# Exploring the interface between a minibinder and a SpoU methylase

The starting design is a helical minibinder of 70 residues that rests its first two helices against a SpoU rRNA methylase family protein from Gammaproteobacteria.

Target sequence: MRMNRQLDHAQASAQVNPLEESQTQKFPICILANDINIAGNVGSLFRIADALGVEKLYLTGTTATPPKYKIRKAARASDKHVDFEYHESASTLINTLKTTDTNIICLEITESSIDIRDFRPTNLSDNSKLCLVIGSENEGISHEILSLADQTVHIPMYGENSSMNVATSCAIAIHELIQHFQA

Starting design: DDDGDDELDERIFRQFLNWFRASYAARRRRNRDGEDDEEEEERFERRYRFLLRFLKAFLDLDDEELARFQ

This is the structural model for those sequences.
Amino acid sequence: MRMNRQLDHAQASAQVNPLEESQTQKFPICILANDINIAGNVGSLFRIADALGVEKLYLTGTTATPPKYKIRKAARASDKHVDFEYHESASTLINTLKTTDTNIICLEITESSIDIRDFRPTNLSDNSKLCLVIGSENEGISHEILSLADQTVHIPMYGENSSMNVATSCAIAIHELIQHFQA
Amino acid sequence: DDDGDDELDERIFRQFLNWFRASYAARRRRNRDGEDDEEEEERFERRYRFLLRFLKAFLDLDDEELARFQ
């Protein structure tokens, strides 16, 4: 069953949500998007960050940024509500974040990755943060960046033949990680 | 193409919803401990409500439109 009718409505209505912003909760979680090369995915990340209450979006490497038109169009005004920064080097930024109380969580399937549903952050204080790292649509997260992770997690897959869109996997991961701050 | 944005939104929505449903079904099949069942159901209910808030915001749905996903 297709939801084409609702997508048309959602597209039109997305431009109106700014008036509801004051009710949005922010969590001590940020996203680091390294080498995200498709403008639509970058714009979706802004909307995901806005909708899920992500505190900060870091765009690194080859990732394009606002005010580039295709990204602003796909973000549908969310880029005005989400704090973001560009950094040329993801590794340099990660090392800086590690000097604070920030846990680096890479989203990638590896030999040592754990099911994100089994991830349990320990020793969270009022100042603790999580940083979710996502990688390139085609190449994933580099070994250099993976070597800096405190944990690597994956989303269990229930089908073989299609890869999950990077924005989707980010949304699922943030949704799972936020639960650790809600109760 | 402008239709590309609509297709991406639908792909994100469908992949997330399908994943959530499959994850929930898999957890129900493995759960045999009665006390853990109550805590697990509360955890899934909370996660499901938060998923609906996300979908509502991401797709800019009203309450009537959102109810149709249930």

On the binder's first helix, Asp2, Asp6 and Asp9 form salt bridges, Phe16 lies against target Ala171, Ile172 and His175, and Trp19 nestles among residues including target Ile155, Pro156, Tyr158 and Met164. On its second helix, Phe50, Phe54 and Phe58 cover a largely nonpolar patch around target Ile48 and Leu52.

All structures and shifts in binding described here are computed predictions, not experimental observations. Each trial alters the parent sequence, meaning the best design so far.

## 1. What happens when p.Phe54Tyr is paired with p.Leu59Val?

The pair comes out far behind the parent sequence in the prediction. Binder Phe54 originally sits against target Ile48, Ala51, Leu52 and Ala171, while binder Leu59 has no lasting contact. The variant cannot be placed reliably. Burying tyrosine's hydroxyl in a nonpolar patch may be costly, but either change could be responsible.

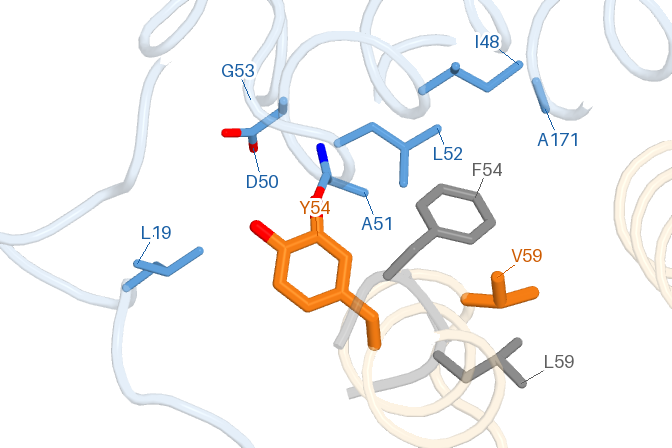
The p.Phe54Tyr and p.Leu59Val changes, with old side chains in gray, new ones in orange and target residues, including Ile48 and Leu52, in blue. These views use one predicted model apiece and draw its polar contacts as dashes; only those that persist from model to model count as bonds in the text.

## 2. How does the design fare with p.Gln15Glu and p.Phe16Ala?

It comes out behind in the prediction. Binder Glu15 preserves glutamine's contacts with target Met164, Asn165 and Thr168. Binder Ala16, however, only grazes target Thr168 and Ile172. Losing the ring's packing is the likelier cause, though this trial does not separate the changes.

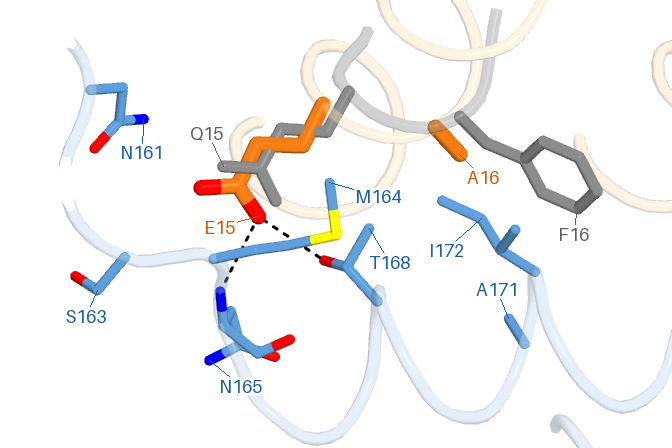
The p.Gln15Glu and p.Phe16Ala changes beside target Met164, Asn165, Thr168 and Ile172.

## 3. What do p.Gln15Leu and p.Phe54Met do together?

In the prediction, this variant comes out far behind, and its position on the target is uncertain. Leucine cannot make the side-chain hydrogen bonds available to binder Gln15, and methionine replaces the rigid ring of binder Phe54 with a flexible chain. Either difference, or both, could matter.

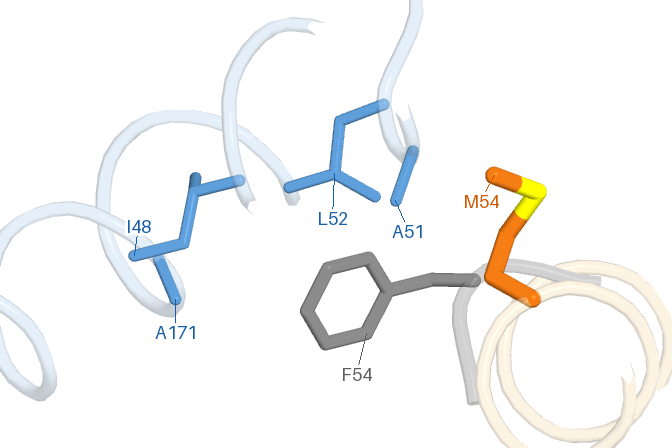
The p.Phe54Met change beside target Ile48, Ala51, Leu52 and Ala171.

## 4. What is the effect of p.Ala57Lys?

It comes out about level in the prediction and is not kept. On the second helix, binder Lys57 retains alanine's contact with target Ala51 and adds a salt bridge to target Asp50. Meanwhile, binder Ser23 loses its hydrogen bond to target Arg117, which may offset the gain.

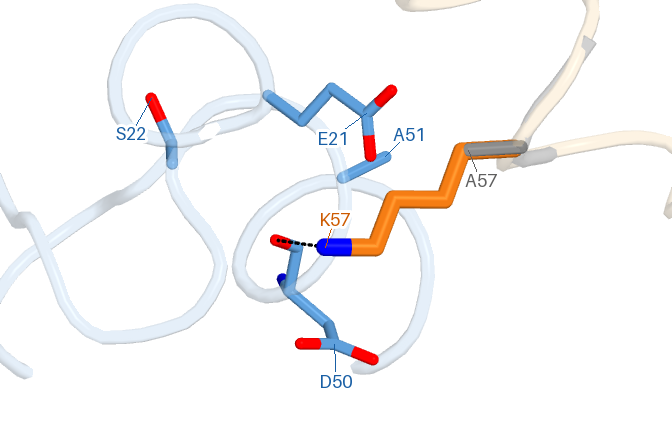
The p.Ala57Lys change near target Asp50 and Ala51, with the old binder overlaid on the new pose.

## 5. How does p.Phe54Ile compare?

Isoleucine comes out behind in the prediction. The binder shifts, and its residue 54 keeps target Leu52 and gains His175 but leaves Ile48, Ala51 and Ala171. Since both side chains are hydrophobic, this single change suggests that the patch is sensitive to size and shape.

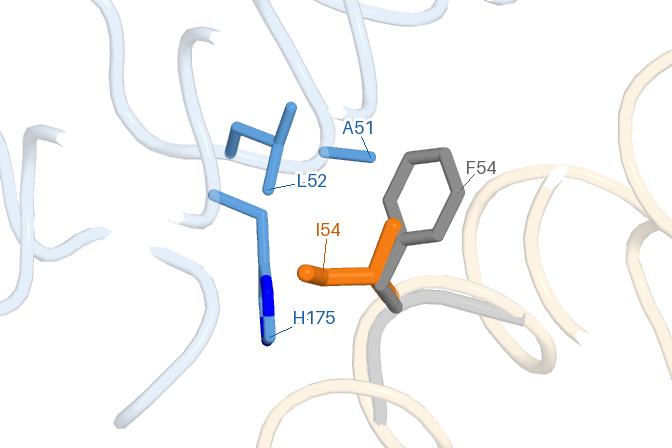
The p.Phe54Ile change near target Ala51, Leu52 and His175, with the old binder overlaid on the new pose.

## 6. Where do p.Phe20Val and p.Phe69Pro leave the design?

The prediction puts it behind the parent sequence. Binder residue 20 loses a faint contact with target His175, while binder residue 69, on the third helix, has no stable contact in either form. The binder moves, and its Trp19 and Ser23 lose their contacts with target Arg117. A smaller side chain or a helix-breaking proline could be disturbing the binder's own fold.

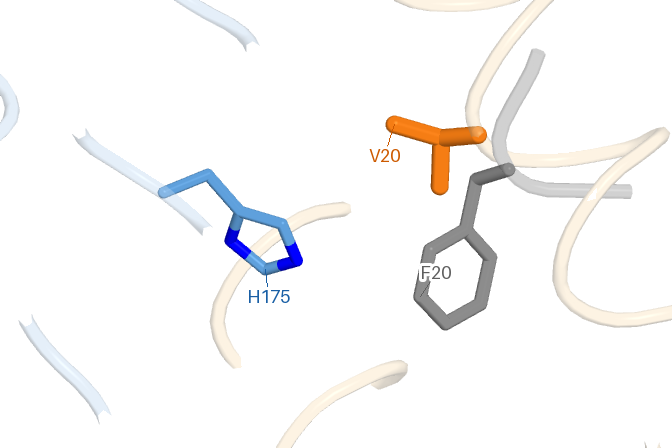
The p.Phe20Val change beside target His175.

## 7. What follows from p.Asp9Glu with p.Ala22Leu?

Together they come out behind in the prediction. Binder Glu9 keeps the salt bridges to target Arg47 and Arg76, and binder Leu22 meets target Tyr158 as alanine does. Despite gains elsewhere, binder Gln15 loses its contacts with target Met164 and Asn165. The longer side chains may nudge the first helix, but the contacts give no clear explanation.

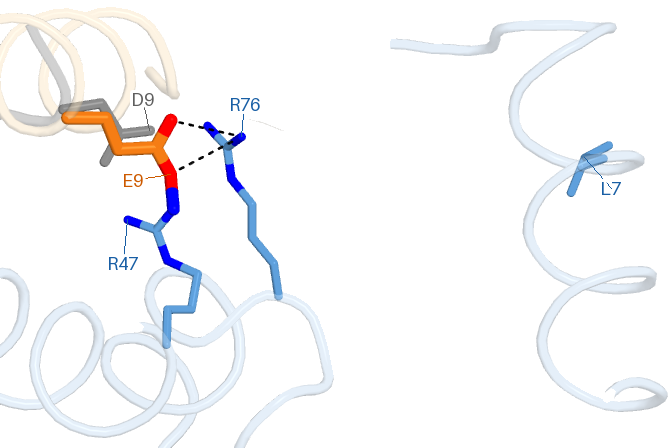
The p.Asp9Glu change beside target Arg47 and Arg76.

## 8. What about p.Ile12Leu with p.Arg47Asp?

This combination comes out far behind in the prediction, without a dependable pose. In the parent sequence, binder Ile12 brushes target Ser44, Asn165, Ala167 and Thr168. Binder Arg47 touches target His175 and Gln179 and forms a salt bridge with Glu176. One change alters branching and the other reverses a charge, and their effects cannot be separated here.

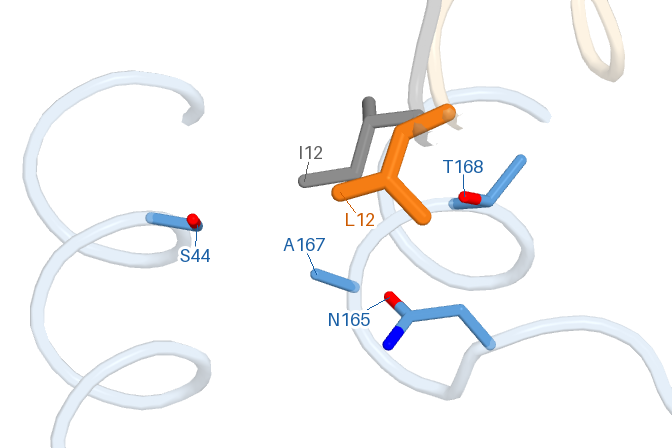
The p.Ile12Leu change near target Ser44, Asn165, Ala167 and Thr168, with the variant overlaid on the earlier pose.

## 9. What does p.Asp60Asn do?

The variant comes out roughly even in the prediction, so the parent sequence stays. Binder residue 60 lies in a loop and makes no persistent target contact with either side chain, suggesting that its negative charge matters little.

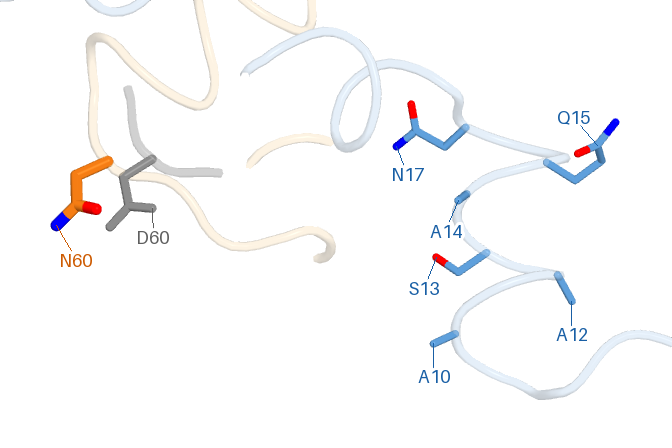
The p.Asp60Asn change with target Ser13, Gln15 and Asn17.

## 10. How do p.Arg30Gly and p.Asp60Tyr turn out?

They come out behind in the prediction. Binder Gly30 removes a positive charge near target Arg117, and binder Tyr60 gains packing against target Arg47 and Arg76. Both look helpful, so these contacts do not explain the result. The pose also shifts, and glycine may loosen the first helix.

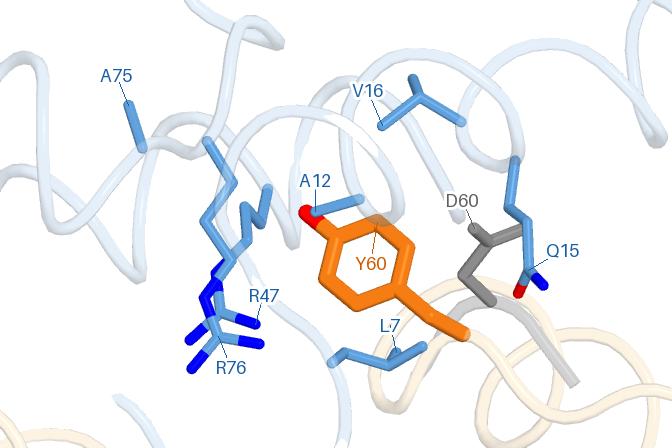
The p.Asp60Tyr change beside target Arg47 and Arg76.

## 11. What comes of combining p.Asp6Tyr and p.Arg47Tyr?

In the prediction, the two tyrosines come out behind. Neither holds a target contact, so the salt bridges from binder Asp6 to target Arg76 and from binder Arg47 to target Glu176 disappear. The binder also shifts, separating its Phe16 from target His175. The cost cannot be assigned to either change alone.

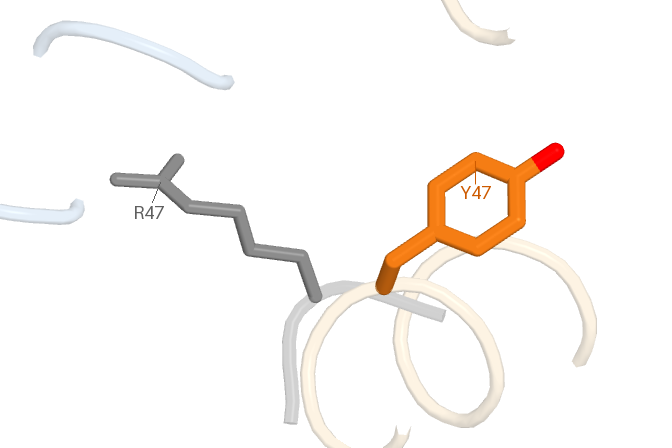
The p.Arg47Tyr change, with the old binder overlaid on the new pose and no target residue close enough to draw.

## 12. How does the design respond to p.Leu61Ala?

It comes out about level in the prediction, and the change is dropped. This binder loop position has no consistent target contact before or after. The pose shifts and binder Ala57 leaves target Ala51, apparently at little cost.

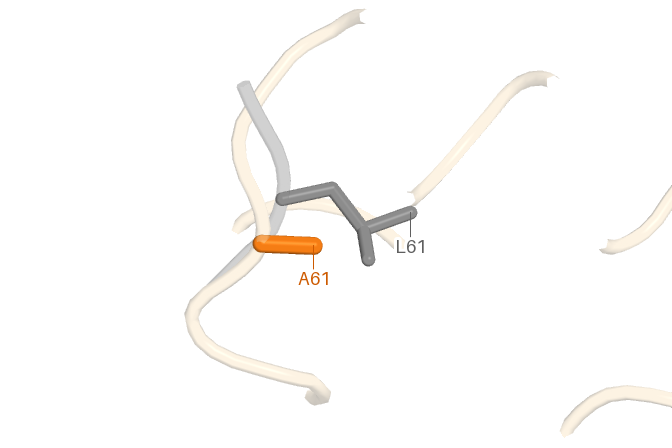
The p.Leu61Ala change, with the old binder overlaid on the new pose and no target residue in drawing range.

## 13. What happens with p.Leu8Phe and p.Glu65Lys?

The pair comes out behind in the prediction. Binder Phe8 keeps leucine's contact with target Gly40 and adds Asn41, while binder residue 65, on the third helix, has no lasting contact with either charge. The pose shifts, perhaps to accommodate the ring, although the charge reversal could also contribute.

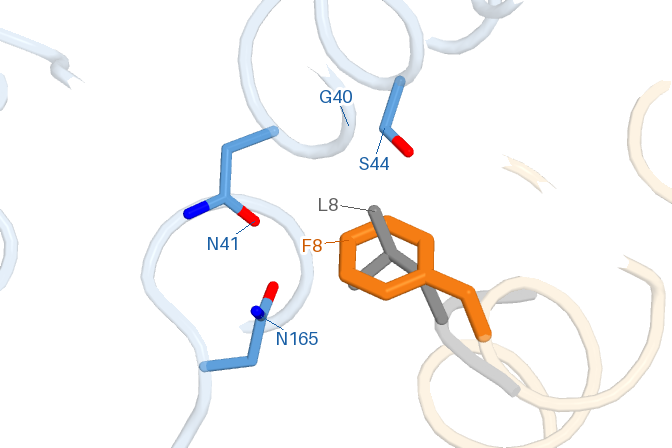
The p.Leu8Phe change near target Gly40 and Asn41, with the old binder overlaid on the new pose.

## 14. How does p.Gln15Glu fare alongside p.Phe50His?

This pair comes out ahead in the prediction, and both changes enter the parent sequence. Binder Glu15 keeps its packing on target Met164 and Thr168 and its hydrogen bonds to Thr168 and the Asn165 backbone. Binder residue 50 exchanges target Leu52, His175 and Ile178 for Gln182, a plausible partner for polar histidine. Binder Arg27 and Arg30 also cease to crowd the like charge of target Arg117.

Neither change is isolated, but the tolerance of Glu15 here strengthens the suspicion that p.Phe16Ala causes the setback in trial 2.

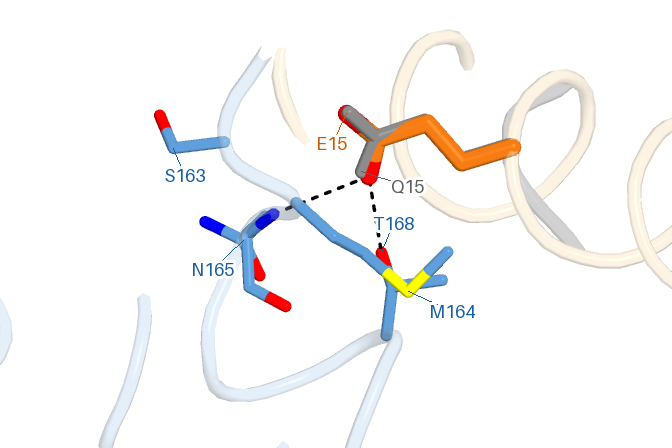
The p.Gln15Glu change beside target Ser163, Met164, Asn165 and Thr168.

## 15. What is the effect of p.Phe13Ala?

Alanine comes out ahead in the prediction and is carried forward. Neither side chain at this first-helix position steadily touches the target, so the effect is probably indirect, perhaps through how the helices settle. Binder Asp9 gains a hydrogen bond to target Ser44, and binder Arg46 gains one to target Gln179. There are trade-offs: binder Asp9 loses target Arg76, binder Glu15 loses target Met164, and binder Arg27 again approaches target Arg117.

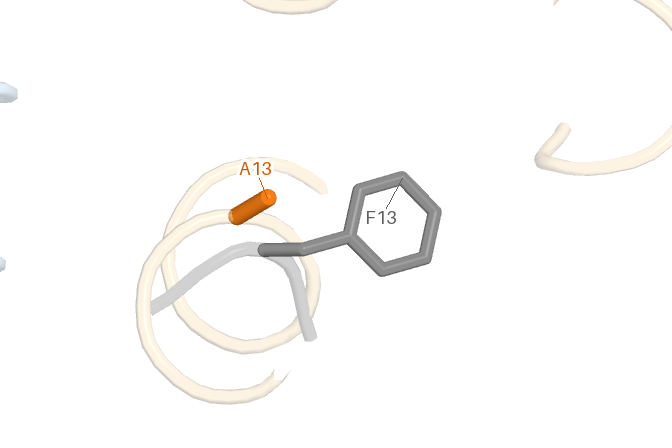
The p.Phe13Ala change, with no target residue near enough to draw.

## 16. Where do p.Asp2Glu and p.Ile12His take the design?

It comes out far behind in the prediction. Binder Glu2 still touches target Lys73 but lacks aspartate's salt bridge. Binder Ile12, which now rests on target Ala167 and Thr168, gives way to a histidine that hydrogen-bonds to target Asn165 instead. Both hydrogen bonds gained in trial 15 vanish, and binder Leu8 leaves target Gly40. A polar ring may fit poorly here, though the lost salt bridge could share the blame.

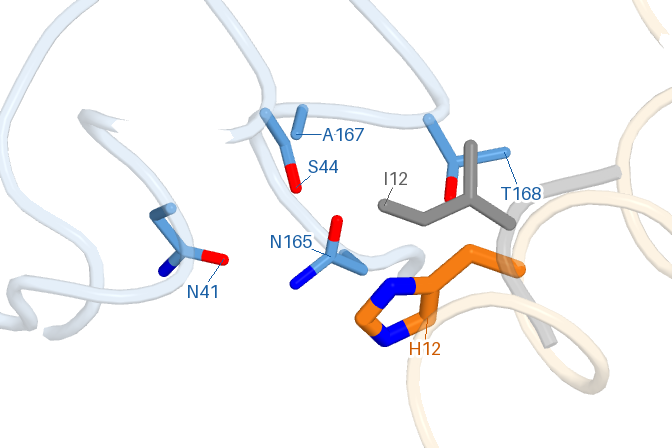
The p.Ile12His change among target Ser44, Asn165, Ala167 and Thr168.

## 17. What does p.Arg47Asp do on its own?

The prediction has it about even with the parent sequence, which is retained. Binder Asp47 keeps the backbone hydrogen bond to target His175 but gives up arginine's packing and its salt bridge to target Glu176. Those side-chain contacts therefore seem dispensable. This points toward p.Ile12Leu as the problem in trial 8, although that trial uses a different parent sequence.

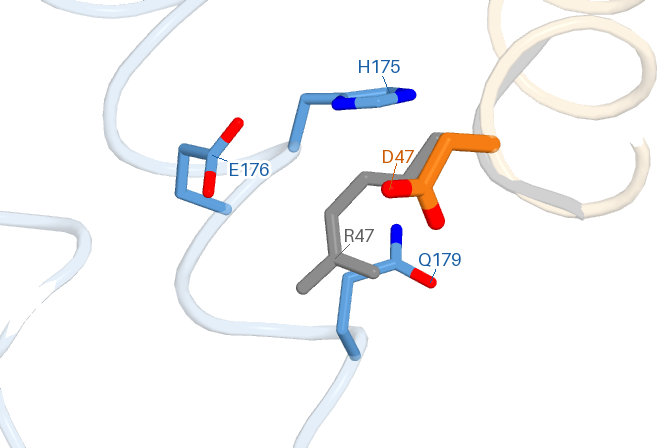
The p.Arg47Asp change beside target His175, Glu176 and Gln179.

## What does this target want from a binder?

The best design, from trial 15, carries p.Phe13Ala, p.Gln15Glu and p.Phe50His. It comes out far ahead of the starting design in the prediction, with a confidently modelled interface.

Final design: DDDGDDELDERIAREFLNWFRASYAARRRRNRDGEDDEEEEERFERRYRHLLRFLKAFLDLDDEELARFQ

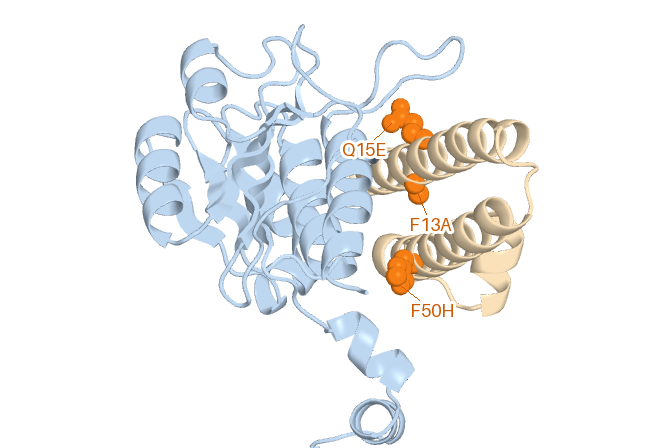
The final complex, with the target pale blue, the binder pale orange and the side chains that differ from the start as orange spheres.

The predictions favor an aromatic center, with binder Phe54 on target Ile48, Ala51 and Leu52, and binder Phe16 on target Ala171, Ile172 and His175. Of the two, only Phe54 is tested alone. Binder Trp19 and Phe58 also carry the interface but are never varied. Isoleucine appears preferred at binder position 12, though both alternatives come paired with other changes.

Around this center, the favored design is polar. Binder Asp2 and Asp9 pair with target Lys73 and Arg47, binder Glu15 hydrogen-bonds to target Thr168, and binder His50 hydrogen-bonds to target Gln179 and Gln182. Small alanine is favored over phenylalanine at binder position 13.

The predictions argue against replacing the central rings and, less certainly, against enlarging binder residues 8, 9 or 22 or putting glycine or proline into the helices. They appear to reward overall fit more than any added salt bridge or extra contact.